Client: The target is ribosomal processing cysteine protease Prp: MIKIKYHYTDDFRRKGFTIKGHADFAPIGQDIVCSAVTSNAIGVINSLDRLAKVKFDSVIGQEGFIECLVHEESLNEKTDLLLEHFELTMKSIQKDYRNNIKILKK

The starting antibody Fv is: VH: EVKLLESGGGLVQPGGSLKLSCAASGFDFDLYPMNWVRQAPGKGLEWIGEIDNDGEEINYTPSLKDKFIISRDNAKNTLYLQMIKVRSEDTALYYCVRLDDIDNQFDSWGQGTLVTVSA VL: QAVVTQESALTTSPGETVTLTCRSSTGAIKRPQSVNWVQEKPDHLFTGLIGGTDIRVPGVPARFSGSLIGDKAALTITGAQTEDEAIYFCALSGSGTWVFGGGTKLTVL

Consultant: All structures and effects here come from computation, not from experiment.

Client: Numbering each chain sequentially, what does heavy p.Asn53Gln/p.Asp100Asn do?

Consultant: It is predicted to boost binding and becomes the working design. Heavy 53 trades its hydrogen bond to target Lys102 for packing, and heavy 100 loses its salt bridge to target Arg98. Meanwhile, heavy Glu56 gains bridges to target Lys3 and Lys102, which may compensate. Neither replacement can be credited alone.

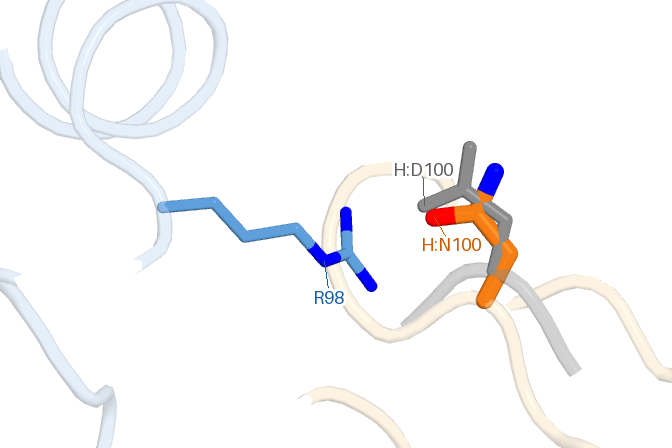
Heavy p.Asp100Asn beside target Arg98, with the old side chain gray, the new one orange and target residues blue. Only one of the repeated predictions is pictured each time, with dashes for its possible hydrogen bonds; some don't hold up in repeat predictions, and the text doesn't count them.

Client: And light p.Gln33Asp?

Consultant: Predicted affinity is lower. This CDR-L1 glutamine rests against target Phe12, whereas aspartate sits near target Glu87, probably causing repulsion.

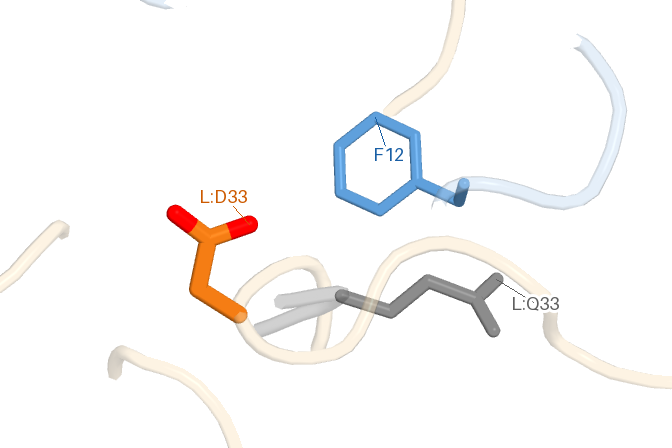
Light p.Gln33Asp with target Phe12.

Client: What about heavy p.Asp101Asn, in CDR-H3?

Consultant: This mutant is less likely to bind, by the model. A salt bridge to target Arg98 gives way to a hydrogen bond with the target Ile103 backbone, apparently a poor exchange. Heavy Leu31 also loses its packing on target Arg98 and Asn99.

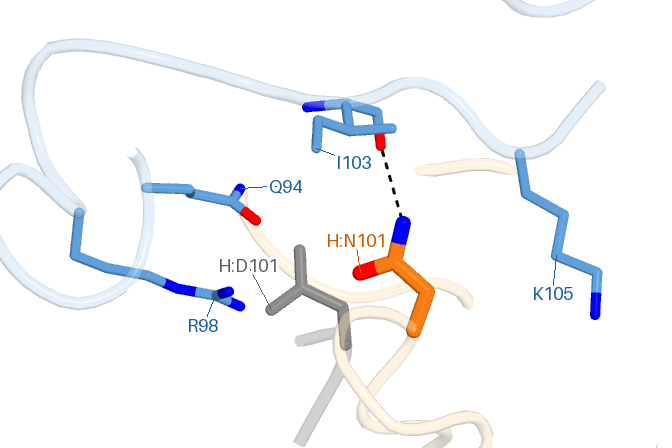
Heavy p.Asp101Asn with target Gln94, Arg98, Ile103 and Lys105.

Client: And heavy p.Asp101Gln?

Consultant: Predicted affinity is higher, making this the working design. Glutamine also gives up the bridge and bonds to the target Ile103 backbone, but additionally packs against that residue and hydrogen-bonds to target Gln94. Its extra methylene probably supplies the reach that asparagine lacks.

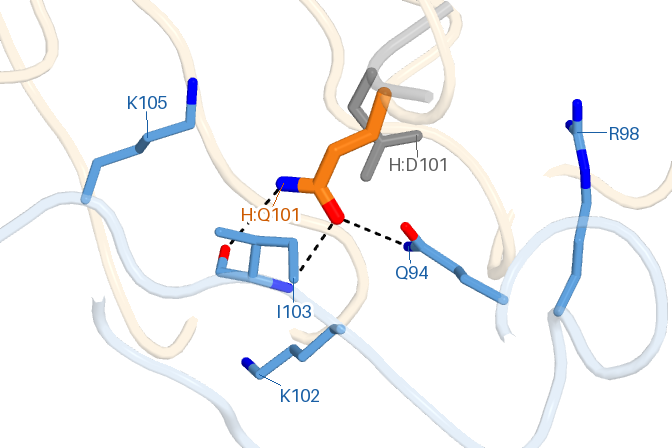
Heavy p.Asp101Gln with target Gln94, Arg98, Lys102, Ile103 and Lys105.

Client: How does heavy p.Tyr32Lys/p.Asp54Tyr with light p.Lys30Tyr/p.Arg31His fare?

Consultant: It is predicted to diminish binding sharply, and no reliable complex emerges. In the working design, heavy Tyr32 hydrogen-bonds to target Arg98, heavy Asp54 pairs with target Lys102, light Arg31 pairs with target Glu84, and light Lys30 grazes target Asp11. Removing complementary charges may hurt, but the individual effects are inseparable.

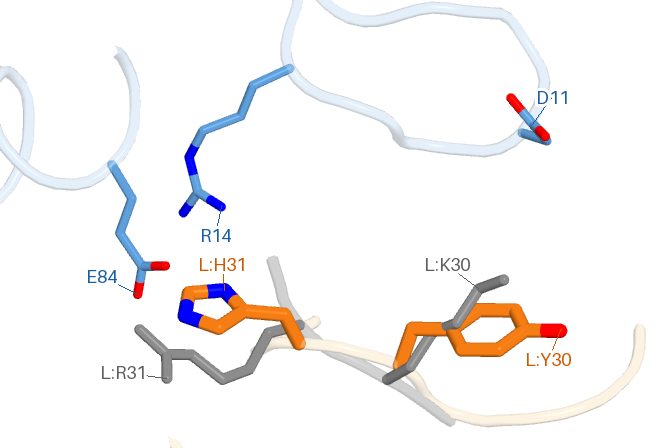
Light p.Arg31His/p.Lys30Tyr laid onto the earlier design's pose, with target Asp11, Arg14 and Glu84.

Client: What about heavy p.Ile102Val?

Consultant: Predicted affinity is essentially unchanged, so the working design stays. Valine lies against target Gln94 and Lys95 as isoleucine does, suggesting that the extra carbon is dispensable.

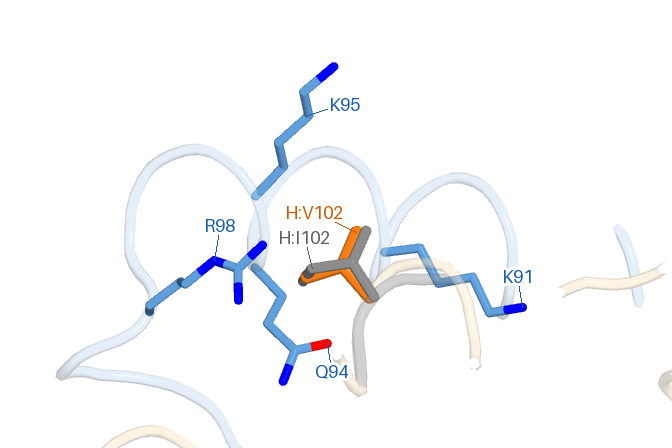
Heavy p.Ile102Val with target Lys91, Gln94, Lys95 and Arg98.

Client: And heavy p.Leu31Met/p.Glu56Asp?

Consultant: The mutant is far less likely to bind, by the model. Methionine keeps leucine's contacts with target Arg98 and Asn99. The shorter aspartate still bridges to target Lys3, but loses the packing there and the bridge to target Lys102. Heavy Glu57 also loses its bonds to the target backbone. Either replacement could be responsible.

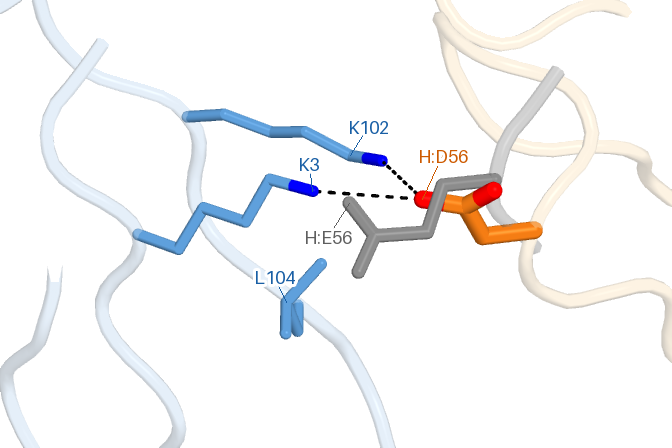
Heavy p.Glu56Asp with target Lys3, Lys102 and Leu104.

Client: What happens with heavy p.Leu31Met/p.Ile58Leu?

Consultant: Predicted affinity is much lower, with no dependable pose to interpret. Beforehand, heavy Leu31 touches target Arg98 and Asn99, and the heavy Ile58 backbone bonds to target Lys106. Methionine appears in both recent mutants, making it a suspect, though it is not isolated.

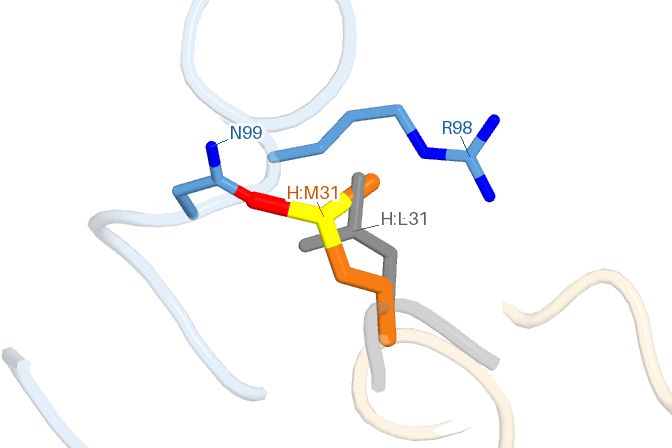
Heavy p.Leu31Met with target Arg98 and Asn99.

Client: And light p.Gly96Lys, in CDR-L3?

Consultant: It is predicted to diminish binding greatly. Glycine only brushes target Lys105, while lysine puts a like charge beside it. Repulsion may explain why heavy Glu57 also loses contacts with target Leu104 and Lys105.

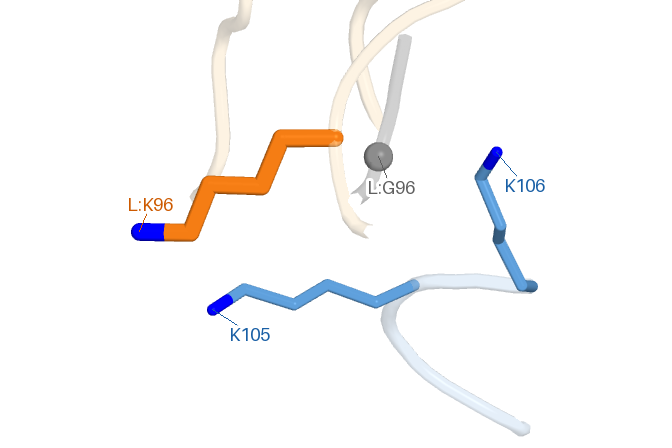
Light p.Gly96Lys with target Lys105 and Lys106, the old binder laid onto the new pose.

Client: What does heavy p.Glu57Gln do?

Consultant: Predicted affinity is far lower. Glutamine preserves the hydrogen bonds to the backbone of target Lys105 and Lys106, but loses the packing on target Leu104 and Lys106. A negative charge probably suits this lysine-rich end, even without a direct salt bridge.

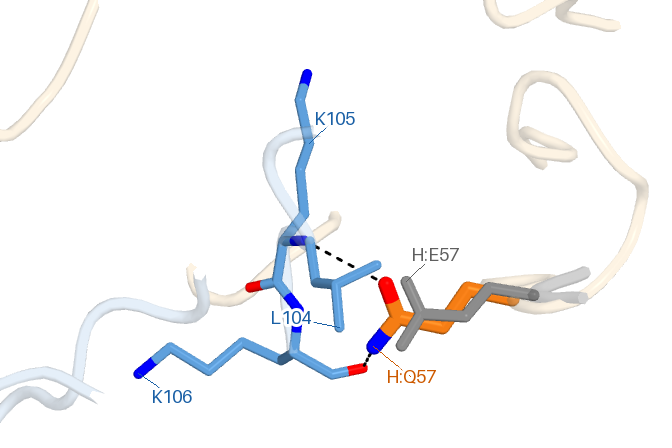
Heavy p.Glu57Gln with target Leu104, Lys105 and Lys106.

Client: And light p.Ser95Leu?

Consultant: It is about equally likely to bind, by the model, and is not kept. Serine hardly reaches target Lys105, while leucine nestles against target Tyr8 and Phe12. The contacts do not explain why this brings no gain.

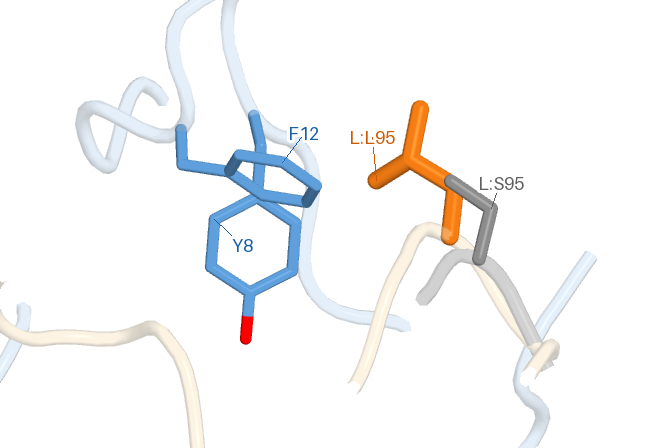
Light p.Ser95Leu with target Tyr8 and Phe12.

Client: How about heavy p.Leu31Glu?

Consultant: This is predicted to diminish binding severely. Glutamate still lies against target Arg98 and Asn99, even hydrogen-bonding to the latter, but heavy Tyr32 loses its bond to target Arg98 and heavy Glu56 its bridge to target Lys102. This CDR-H1 site may prefer a branched, nonpolar side chain despite the nearby arginine.

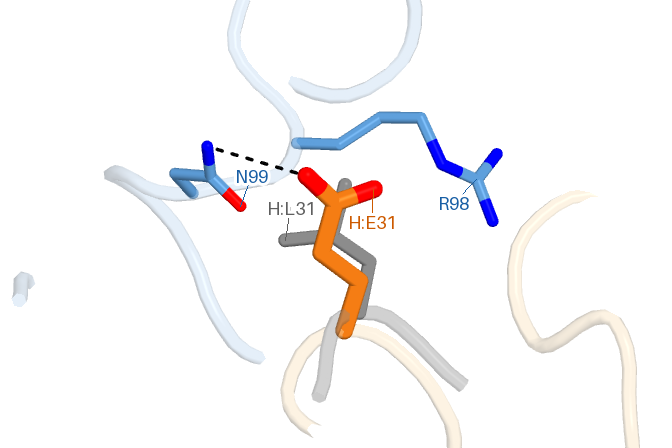
Heavy p.Leu31Glu with target Arg98 and Asn99.

Client: What about heavy p.Asn100Asp/p.Asn104Asp with light p.Pro32Tyr/p.Val57Ile?

Consultant: Predicted affinity is lower, although heavy Asp100 restores the bridge to target Arg98. Heavy Tyr32 loses its bond to that arginine, and light Tyr32 keeps proline's contacts with target Tyr8 and Phe12 but not Arg14. Heavy 104 still only skims target Lys105, and light 57 has no consistent contact. No single cause stands out.

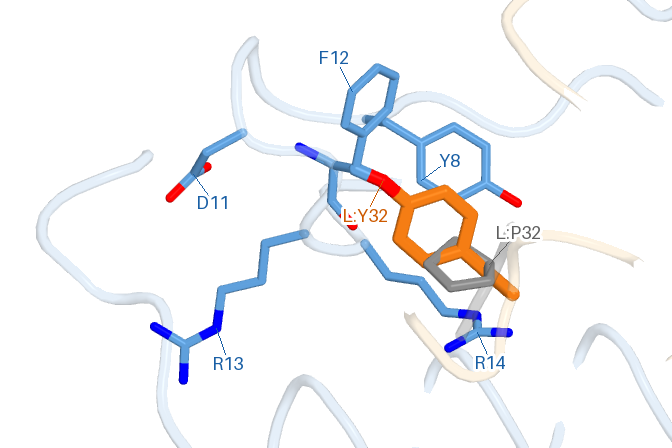
Light p.Pro32Tyr with target Tyr8, Asp11, Phe12, Arg13 and Arg14.

Client: And heavy p.Glu56Arg?

Consultant: That mutant is much less likely to bind, by the model, and has no trustworthy pose. Glutamate bridges target Lys3 and Lys102, so reversing its charge presumably turns attraction into repulsion.

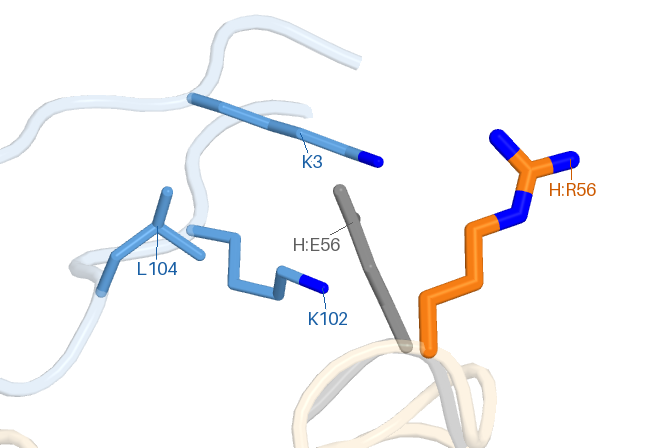
Heavy p.Glu56Arg with target Lys3, Lys102 and Leu104.

Client: What does light p.Pro32Val do?

Consultant: It is predicted to boost binding and becomes the working design. Valine retains contact with target Tyr8 and Phe12 but not Arg14. Light Lys30 now meets target Phe12, while light Arg31 loses its bridge to target Glu84. Removing proline's constraint may let CDR-L1 settle more comfortably.

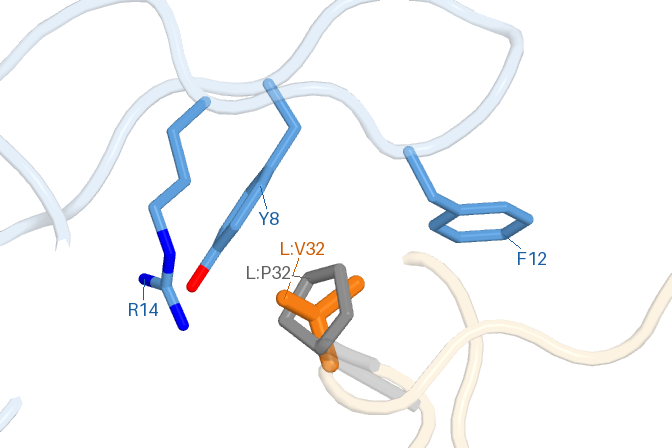
Light p.Pro32Val with target Tyr8, Phe12 and Arg14.

Client: And heavy p.Tyr32Phe/p.Glu56Asp/p.Asn104Val with light p.Arg31Gln?

Consultant: Predicted affinity is lower. Lacking the hydroxyl, heavy Phe32 loses the hydrogen bond and most contact with target Arg98. Heavy Asp56 keeps both lysine bridges here but no longer packs on target Lys3. Heavy 104 stays marginal, and light 31 loses its faint contact with target Glu84. Any of these might contribute.

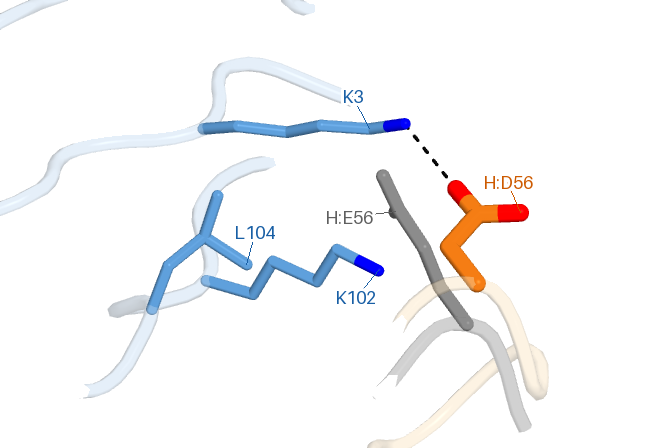
Heavy p.Glu56Asp with target Lys3, Lys102 and Leu104.

Client: What about heavy p.Ile58Leu alone?

Consultant: It is predicted to leave binding much the same and is not adopted. The hydrogen bond to target Lys106 persists, presumably because it uses the binder's backbone. That adds suspicion to heavy Met31 in the earlier pair, although the working design has since changed.

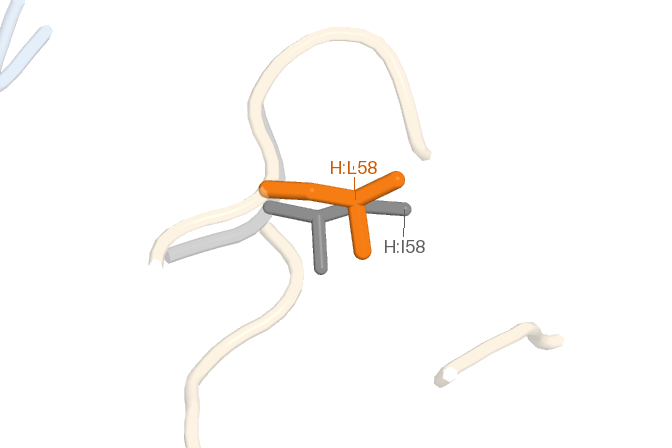
Heavy p.Ile58Leu, with no target residue near enough to be drawn.

Client: And heavy p.Leu31Val/p.Ile102Val with light p.Val32Gly/p.Val57Ile?

Consultant: This mutant is more likely to bind, by the model, and becomes the working design. Heavy Val31 keeps the packing on target Arg98 and Asn99, and heavy Val102 adds target Lys91 to its contacts with Gln94 and Lys95. Light Gly32 largely lets go of target Tyr8 and Phe12, while light Arg31 regains its bridge to target Glu84, perhaps through added loop flexibility. Light 57 still has no stable contact. The gain belongs to the combination.

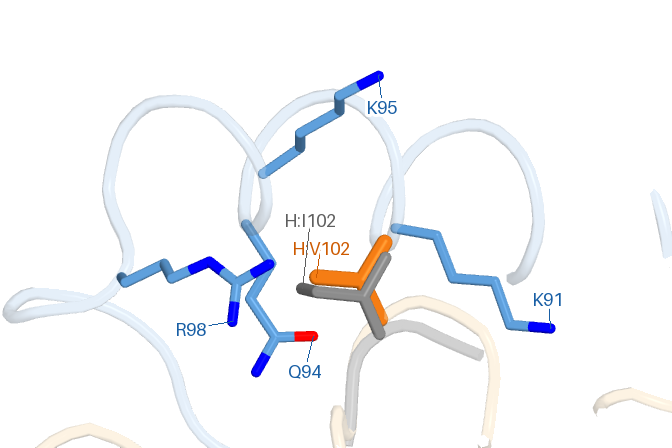
Heavy p.Ile102Val with target Lys91, Gln94, Lys95 and Arg98.

Client: Which design is best overall?

Consultant: That one, with much higher predicted affinity than the start and a confidently modelled interface. It carries heavy p.Leu31Val/p.Asn53Gln/p.Asp100Asn/p.Asp101Gln/p.Ile102Val and light p.Pro32Gly/p.Val57Ile.

Its sequence is: VH: EVKLLESGGGLVQPGGSLKLSCAASGFDFDVYPMNWVRQAPGKGLEWIGEIDQDGEEINYTPSLKDKFIISRDNAKNTLYLQMIKVRSEDTALYYCVRLNQVDNQFDSWGQGTLVTVSA VL: QAVVTQESALTTSPGETVTLTCRSSTGAIKRGQSVNWVQEKPDHLFTGLIGGTDIRIPGVPARFSGSLIGDKAALTITGAQTEDEAIYFCALSGSGTWVFGGGTKLTVL

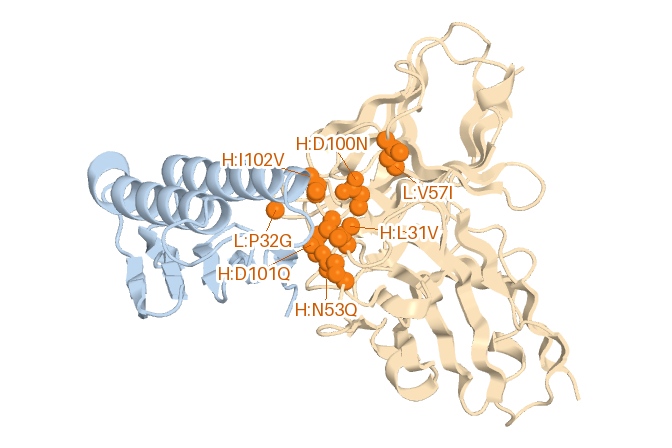
The whole final complex, with the target pale blue, the binder pale orange and side chains that differ from the start as orange spheres.

Client: So what does this target want from a binder?

Consultant: The predictions favor an acidic CDR-H2 facing the target's lysines. Heavy Asp52, Asp54 and Glu56 pair with target Lys102, and heavy Glu56 also reaches target Lys3. Heavy Glu57 holds the backbone of target Lys105 and Lys106.

In CDR-H3, they favor glutamine at heavy 101, linking target Gln94 and Ile103, and valine or isoleucine at heavy 102 against the target helix. Beside target Arg98, the best designs have leucine or valine at heavy 31, tyrosine at heavy 32 and asparagine at heavy 100.

In CDR-L1, light Lys30 and Arg31 complement target Asp11 and Glu84, and light Gln33 lies against target Phe12. Valine is favored over proline at light 32, and glycine works in combination.

The predictions argue against positive charge at heavy 56 or light 96, neutralizing heavy Glu57, and acids at heavy 31 or light 33. Methionine at heavy 31 and aspartate at heavy 56 are doubtful, though seen only in combinations.